# A nanobody on the helices and strands of a DUF1330 protein

A single tyrosine stands on a helix in the binding site, close enough to a neighbouring strand for one binder residue to touch both. It belongs to the target, a DUF1330 domain-containing protein from Micromonosporaceae, whose surface here mixes nonpolar side chains with arginines and glutamates.

Target sequence: MTDQEPFRIVAVVEMATGHFEAGGRYEDEVLALLGRHGGQVERRLRTGDGGSEVQILAFESRAGYEAVLTDPARLSLRAALGVAAPTTRVLEVSDVP

Starting nanobody: QVQLQESGGGLVQAGGSLRLSCTTSGRTFSSLLESWFRQAPGEEREFVGAIRSRGGKIYYADSVKGRFTISRDNAKNTFYLQMNSLKTEDTAVYYCAALERKYSGNLLTETYYWGQGTQVTVSS

Folding the sequences together gives this model.
Amino acid sequence: MTDQEPFRIVAVVEMATGHFEAGGRYEDEVLALLGRHGGQVERRLRTGDGGSEVQILAFESRAGYEAVLTDPARLSLRAALGVAAPTTRVLEVSDVP
Amino acid sequence: QVQLQESGGGLVQAGGSLRLSCTTSGRTFSSLLESWFRQAPGEEREFVGAIRSRGGKIYYADSVKGRFTISRDNAKNTFYLQMNSLKTEDTAVYYCAALERKYSGNLLTETYYWGQGTQVTVSS
């Protein structure tokens, strides 16, 4: 235990063509799971057409982030979309002094 | 590239048992989540259970806990869904899936691969 900075990521989410609203609802529900894993949304941005999001997320630890990825609720939500599920690229980031 | 093939589906009476198999090929990564999903007619695809490829932690949907068991045989590149005490509401097409996670420097990507599905029908 120390003055460690949070584990912070930038998630770049691309919604499946023809499924922008369903993808957005999926992201709403997954982001709602962050709190039980020590995570929070610092910033959430969406393109005008709704096809992409940029999310800045912070977790108390990497373990919390990894727990979201395997949360059964997230797995079930993603399965419901099937091939319509969004794709996500994740960058681990730090402040630039 | 990861490819998945289900087998073992069929017709079974309520209360019976059935074991599904999913054979994977083309796997080149060590961190893989292997999962079972199902879809009944007119319903959305639902999570059944999963096993992490490393460490073997297993997850189940509440609706199947205590009745279904996931296991893996690494020598055969196969993972299984043992279904016991089957009910008519377990009737569905069952799909296996694999999660590939890749790191490239700071970039983490996540890709799911799906099998074609196998029909399970539970009659009363």
């Amino acid at each position: 235990m120390t003055d460690q900075e949070p584990f912070r990521i930038v998630a770049v989410v691309e919604m499946a063509t023809g499924h922008f609203e369903a993808g957005g609802r999926y992201e709403d529900e997954v982001l709602a799971l962050l709190g039980r894993h020590g995570g929070q949304v610092e910033r959430r941005l969406r393109t005008g057409d709704g096809g992409s999001e940029v999310q800045i997320l912070a977790f108390e630890s990497r373990a919390g982030y990894e727990a979201v990825l395997t949360d059964p609720a997230r797995l079930s939500l993603r399965a419901a979309l099937g091939v319509a599920a969004p794709t996500t690229r994740v960058l681990e980031v730090s402040d630039v002094p | 590239q990861v490819q998945l093939q289900e087998s073992g589906g069929g017709l079974v009476q309520a209360g019976g048992s059935l074991r599904l198999s999913c054979t994977t090929s083309g796997r080149t990564f060590s961190s893989l989540l292997e999962s079972w999903f199902r879809q009944a007619p007119g319903e959305e695809r639902e999570f059944v259970g999963a096993i992490r490829s490393r460490g073997g932690k297993i997850y189940y949907a509440d609706s199947v806990k205590g009745r279904f068991t996931i296991s893996r045989d690494n020598a055969k590149n196969t993972f299984y869904l043992q279904m016991n005490s089957l009910k008519t509401e377990d009737t569905a097409v069952y799909y296996c899936a694999a999660l590939e996670r890749k790191y490239s420097g700071n970039l983490l990507t996540e890709t799911y691969y799906w099998g074609q599905g196998t029909q399970v029908t539970v009659s009363s």

All structures and outcomes here are computed predictions, untested by experiment. Residues are numbered sequentially along each chain, without an antibody scheme.

At the start, the nanobody's framework residues Phe37, Glu44, Arg45, Phe47 and Trp114 cover the target's helical stretch from Pro72 to Ala80. Its third binding loop, CDR3, reaches the strand, where Leu108 forms a backbone hydrogen bond with target Val90 and rests against the target's tyrosine, Tyr65. Each candidate carries edits to the nanobody and is compared with the baseline, the best design so far.

## CDR3 along the target strand

The first candidate changes asparagine 106 to glycine and leucine 107 to isoleucine, and is a poorer predicted binder. In the baseline, Asn106 only grazes target Val90, Leu91 and Glu92, while Leu107 lies against target Arg89 and Leu91. Glycine loosens a backbone and isoleucine branches close to it, so either could disturb the loop, but the candidate has no reliable pose to confirm this.

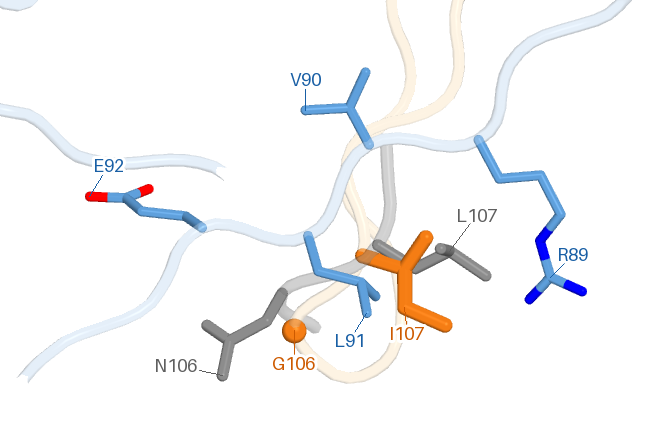
Leucine 107 to isoleucine and asparagine 106 to glycine beside target Arg89 to Glu92, with old side chains gray, new ones orange and target residues blue. Dashes in these pictures mark polar contacts in a single prediction; the text goes by what most predictions agree on, which may be fewer bonds.

With arginine 52 to leucine and asparagine 106 to tyrosine, the modelled interaction gets weaker. Arg52, in CDR2, makes only glancing contact with target Thr70. Both original residues are marginal and their replacements cannot be placed, so the contacts do not explain the loss.

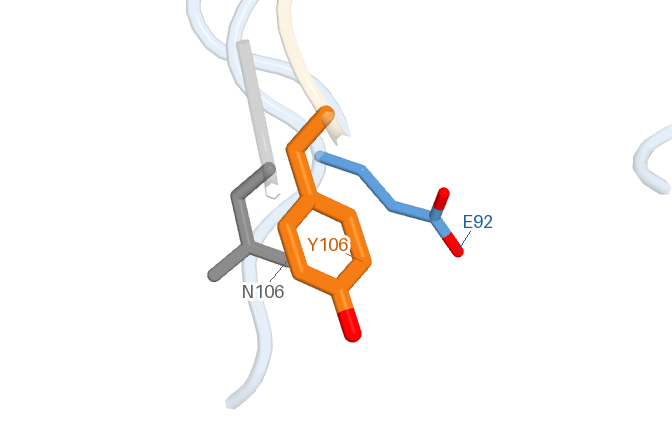
Asparagine 106 to tyrosine, near target Glu92.

Pairing asparagine 106 to glycine with glutamate 110 to alanine scores below the baseline. Glu110 in CDR3 forms a salt bridge with target Arg74, which alanine cannot make. The new pose is uncertain, however, and the glycine could equally be responsible.

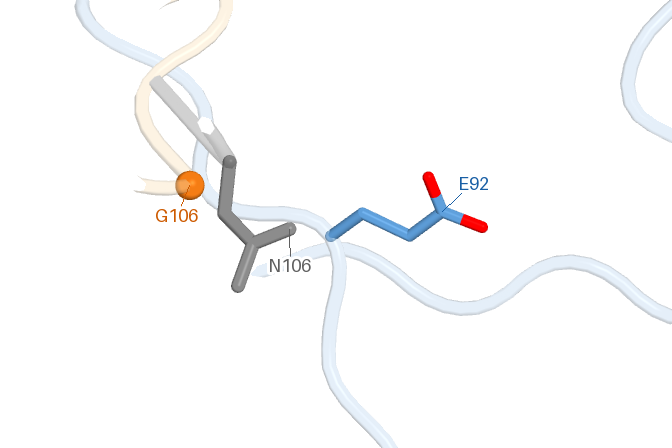
Asparagine 106 to glycine, with target Glu92.

Changing leucine 107 to alanine and tyrosine 112 to valine gives a poorer predicted binder. Both CDR3 side chains shrink, one having covered target Arg89 and Leu91, the other target Arg78. Reduced packing is a plausible cause, though no dependable structure shows it.

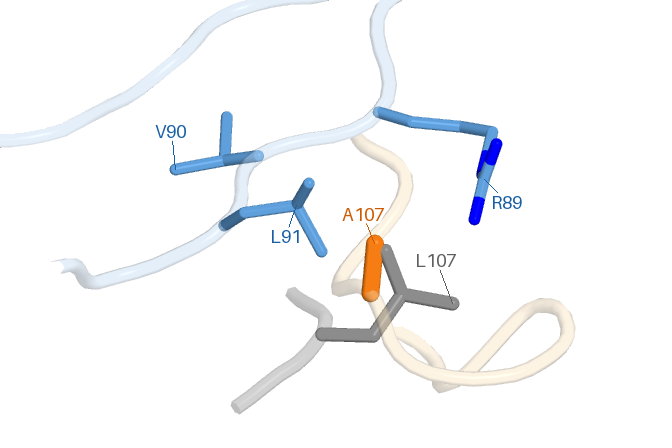
Leucine 107 to alanine, beside target Arg89, Val90 and Leu91.

At the same positions, leucine 107 to glutamate and tyrosine 112 to methionine weaken the modelled interaction. Glutamate could in principle complement target Arg89, while methionine removes the ring that lies against target Arg78. Without a settled pose, the two effects cannot be separated.

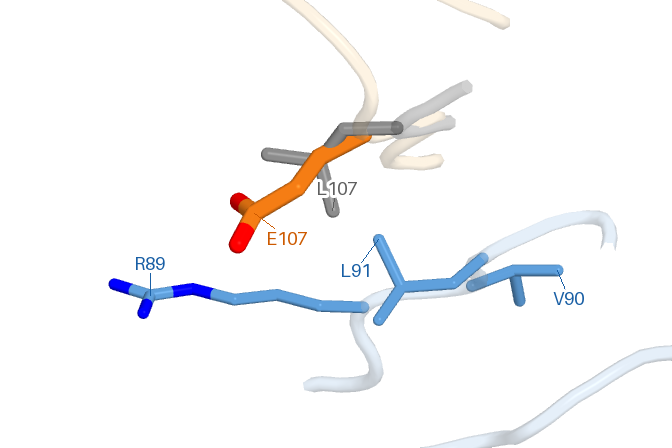
Leucine 107 to glutamate, beside target Arg89, Val90 and Leu91.

## CDR2 and CDR3 across helix and strand

Tyrosine 59 to arginine, together with threonine 109 to valine, scores far below the baseline. Tyr59 in CDR2 sits against target Pro72, whereas Thr109 in CDR3 merely brushes target Thr88 and Arg89. Aromatic rings pack well on proline, so losing this one may matter, but the candidate's placement is unresolved.

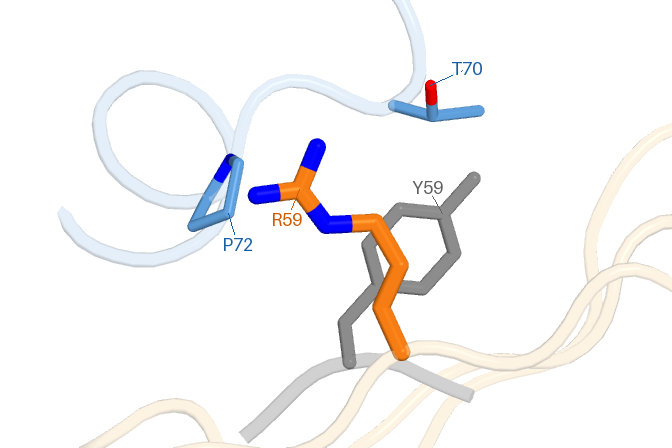
Tyrosine 59 to arginine, near target Thr70 and Pro72.

A candidate with asparagine 106 to alanine and threonine 109 to tryptophan is a much poorer predicted binder. Both original residues lie at the fringe of the strand contact. Tryptophan may be too bulky there, although the model offers no trustworthy geometry to check.

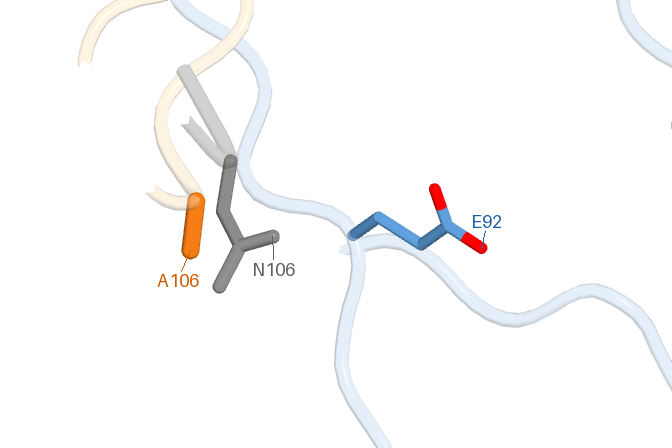
Asparagine 106 to alanine, with target Glu92.

After arginine 52 to histidine and tyrosine 112 to valine, the modelled interaction is weaker. The edits replace a faint contact with target Thr70 and a firmer one with target Arg78, and the new contacts are unknown. Every replacement of binder Tyr112 has accompanied a loss, which suggests a use for its ring, though none is made alone.

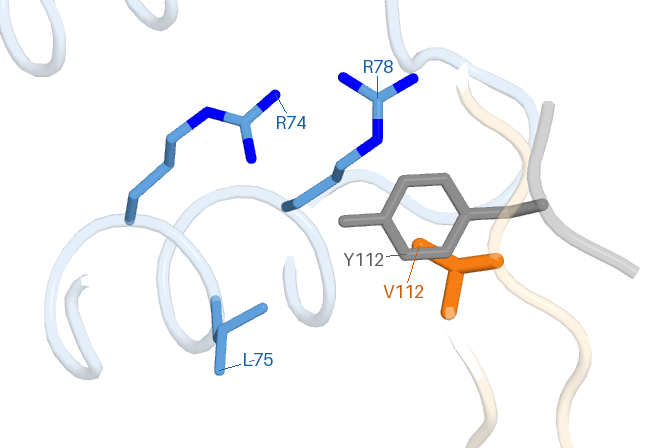
Tyrosine 112 to valine, near target Arg74, Leu75 and Arg78.

Leucine 107 to lysine with leucine 108 to tryptophan scores below the baseline, which is still the starting design. Lysine would bring positive charge near target Arg89, and tryptophan may crowd the space that Leu108 occupies by target Tyr65 and Val90. Both explanations are inferences, since no clear binding mode emerges.

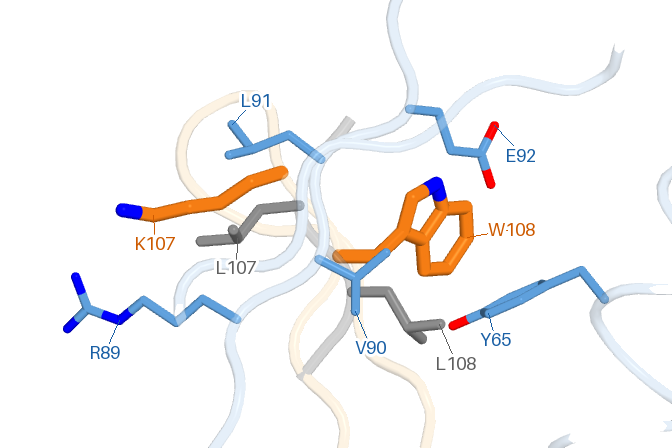
Leucine 108 to tryptophan and leucine 107 to lysine, with target Tyr65 and Arg89 to Glu92.

## The helix bearing target Tyr65

With arginine 101 to leucine and lysine 102 to arginine, both in CDR3, the modelled interaction gets far stronger, and both edits enter the baseline. Arg101 packs only against target Leu69, whereas Leu101 also reaches target Tyr65 and Glu66. Position 102 has no persistent target contact before or after, so a nonpolar side chain fitting this helix face is the likelier explanation, though it is not isolated.

Other loops also engage the helix. Leu32 in CDR1 gains contact with target Glu66 and Thr70, and Arg54 in CDR2 forms a salt bridge with the same glutamate. Binder Leu107 meanwhile loses its contact with target Arg89.

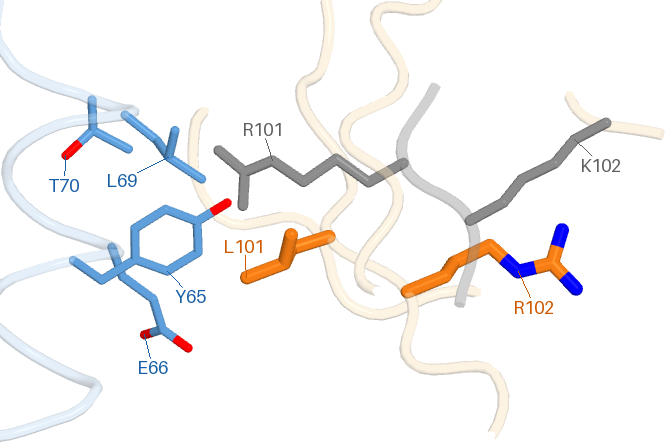
Arginine 101 to leucine and lysine 102 to arginine, with target Tyr65, Glu66, Leu69 and Thr70.

## The strand backbone and its neighbours

Phenylalanine 29 to serine plus asparagine 106 to serine makes a better predicted binder, which becomes the baseline. Position 29, in CDR1, has no lasting target contact in either form. Binder Asn106 by now forms a backbone hydrogen bond with target Glu92, and serine keeps it. The unchanged contacts leave the gain unexplained.

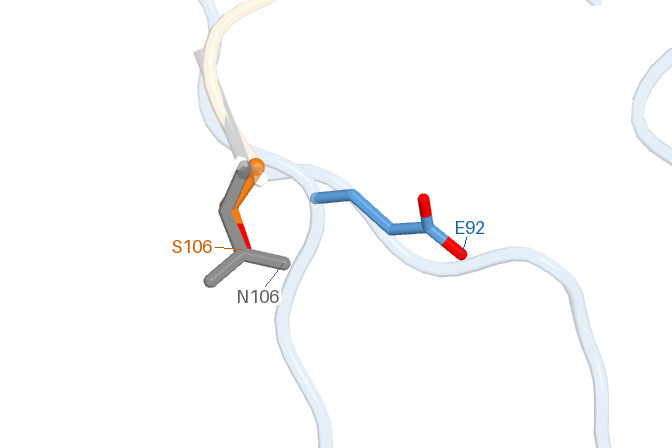
Asparagine 106 to serine, beside target Glu92.

The candidate carrying leucine 107 to tryptophan and leucine 108 to arginine scores below the baseline. Leu107 again touches target Arg89 and Leu91 in that baseline, and tryptophan adds target Val12 and Val90. Arg108 keeps the backbone bond to target Val90 and gains a salt bridge with target Glu92, but lies near the like charge of target Arg62. Binder positions 101 and 108 both lose contact with target Tyr65. Repulsion and disturbed nonpolar packing may outweigh the added contacts.

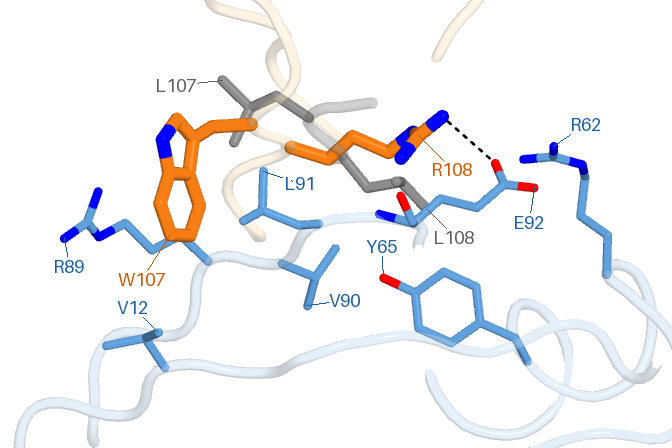
Leucine 108 to arginine and leucine 107 to tryptophan, with target Val12, Arg62, Tyr65 and Arg89 to Glu92.

Serine 31 to valine and glutamate 110 to alanine leave predicted binding about the same, and neither edit is kept. Position 31 in CDR1 makes no consistent contact either way. Ala110 gives up both the salt bridge with target Arg74 and packing against target Leu69. The bridge therefore seems dispensable here, perhaps because pairing surface charges scarcely repays the cost of taking them out of water.

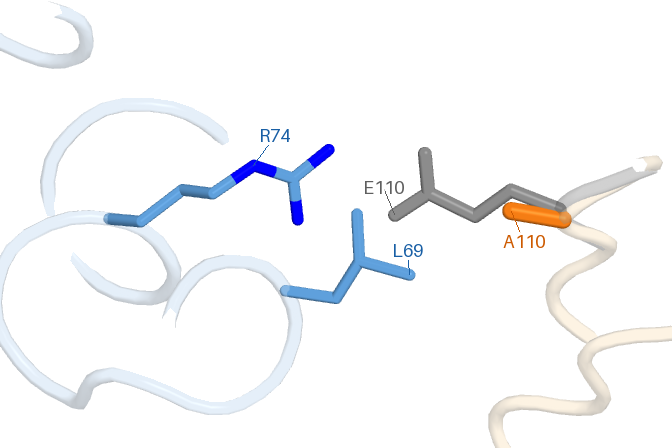
Glutamate 110 to alanine, near target Leu69 and Arg74.

Combining arginine 52 to tyrosine, tyrosine 59 to asparagine and leucine 108 to valine yields a poorer predicted binder. Tyr52 retains contact with target Thr70 and adds a hydrogen bond to it, and Asn59 still meets target Pro72. Val108 preserves the backbone bond and the contacts with target Tyr65 and Val90, but no longer reaches target Glu92. The smaller side chains at 59 and 108 may cover their partners less fully.

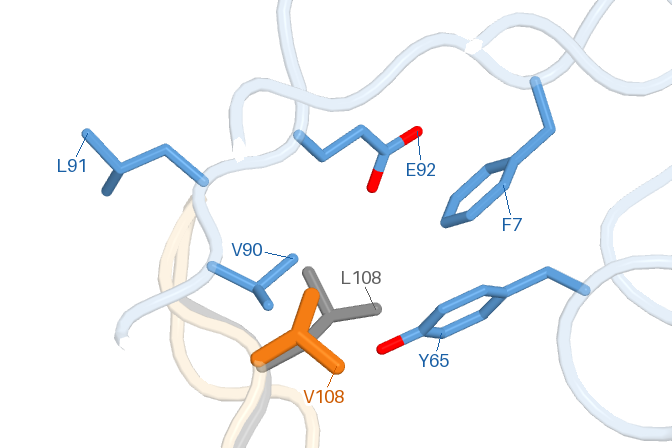
Leucine 108 to valine, with target Phe7, Tyr65 and Val90 to Glu92.

## CDR1 at the helices and CDR3 at the strand

Leucine 33 to tyrosine with serine 106 to lysine makes the modelled interaction much weaker. Leu33 in CDR1 nestles against target Thr70 and Leu75, where a large ring may not fit. Ser106 bonds to target Glu92 through its backbone, so lysine need not gain anything from that nearby charge. The candidate cannot be positioned with confidence, and either edit could be the cause.

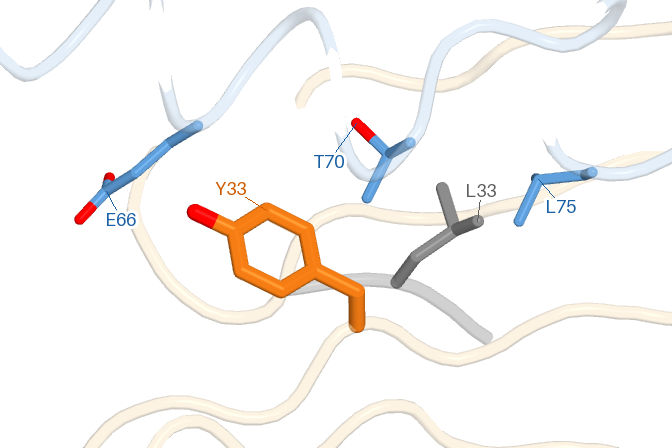
Leucine 33 to tyrosine, near target Glu66, Thr70 and Leu75.

Together, leucine 33 to valine, arginine 52 to lysine and serine 106 to glycine score far below the baseline. Val33 keeps both of leucine's partners, but Lys52 hardly reaches target Thr70, and the pose shifts. Gly106 bonds to the backbone of target Val90 instead of Glu92, while Leu108 gains a backbone bond to target Thr88. Binder Leu32 loses its hold on target Glu66, Leu69 and Thr70. Glycine's flexibility may let the loop slip along the strand, at the expense of the helix contacts.

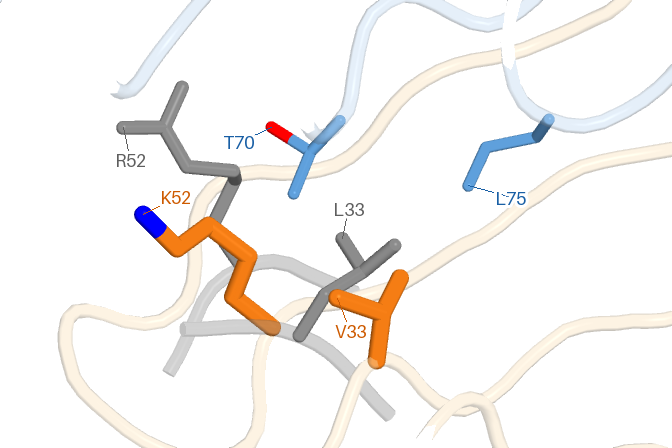
Leucine 33 to valine and arginine 52 to lysine, with target Thr70 and Leu75.

A candidate with leucine 33 to alanine, tyrosine 103 to lysine and leucine 107 to glutamate scores above the baseline, and all three edits are kept. Ala33 leaves target Leu75 and only skims Thr70. In CDR3, Lys103 trades tyrosine's hydrogen bonds with target Arg62 and Glu66 for a salt bridge with target Glu92. Glu107 still lies against target Arg89 and Leu91, and adds a salt bridge with the arginine. Elsewhere, binder Arg45 gains a backbone bond to target Ala80 and binder Arg52 meets target Ala67, while Leu101 loses target Glu66 and Leu108 loses target Tyr65 and Glu92.

Matching the strand's charges plausibly helps, but no edit can take the credit alone. The same glutamate at 107 appears in an earlier, poorer candidate, so its value may depend on the residues around it.

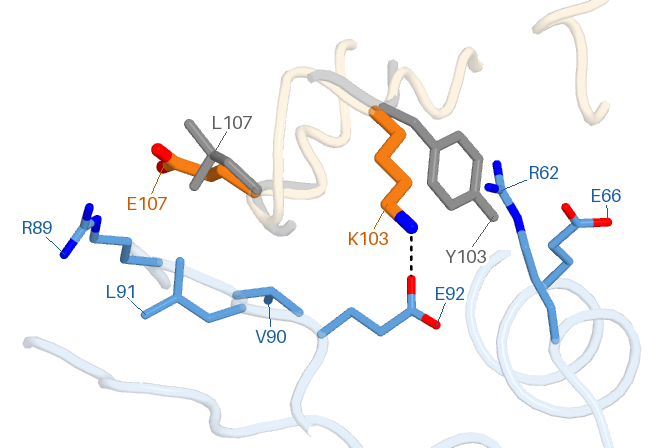
Leucine 107 to glutamate and tyrosine 103 to lysine, with target Arg62, Glu66 and Arg89 to Glu92.

## The whole interface

This last candidate is the best overall, a far better predicted binder than the start, with a confidently modelled interface. It carries forward Ser29, Ala33, Leu101, Arg102, Lys103, Ser106 and Glu107.

Final nanobody: QVQLQESGGGLVQAGGSLRLSCTTSGRTSSSLAESWFRQAPGEEREFVGAIRSRGGKIYYADSVKGRFTISRDNAKNTFYLQMNSLKTEDTAVYYCAALELRKSGSELTETYYWGQGTQVTVSS

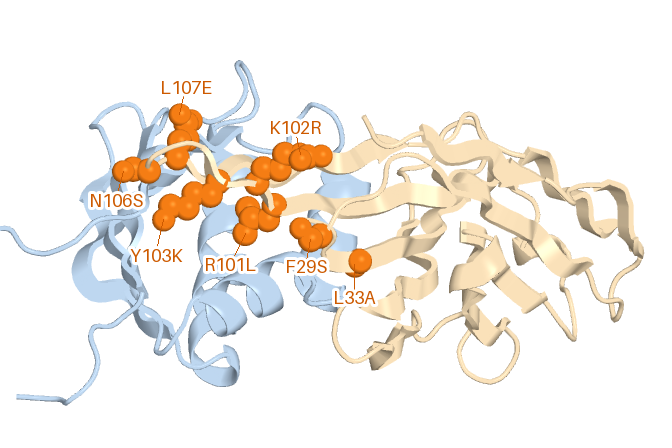
The final complex, with the target pale blue, the binder pale orange and side chains that differ from the start as orange spheres.

On the helices, the predictions favor nonpolar contact around target Tyr65 and Leu69, supplied by binder Leu101 and supported by Leu32, with binder Arg54 pairing with target Glu66. The binder's aromatic Phe37, Phe47, Tyr59 and Tyr112 cover the stretch from target Pro72 to Ala79, although the framework positions are never varied.

Along the strand, they favor serine at 106 and leucine at 108, bonded through the backbone to target Glu92 and Val90. Complementary charges accompany them, with binder Lys103 facing target Glu92 and binder Glu107 facing target Arg89. The salt bridge from binder Glu110 appears optional.

They disfavor designs with glycine at binder position 106, a large ring at 33, a bulky, cationic or shorter residue at 108, or replacements of Arg52, Tyr59, Thr109 or Tyr112. Because every candidate combines edits, these are tendencies, and the contribution of any single residue remains an inference.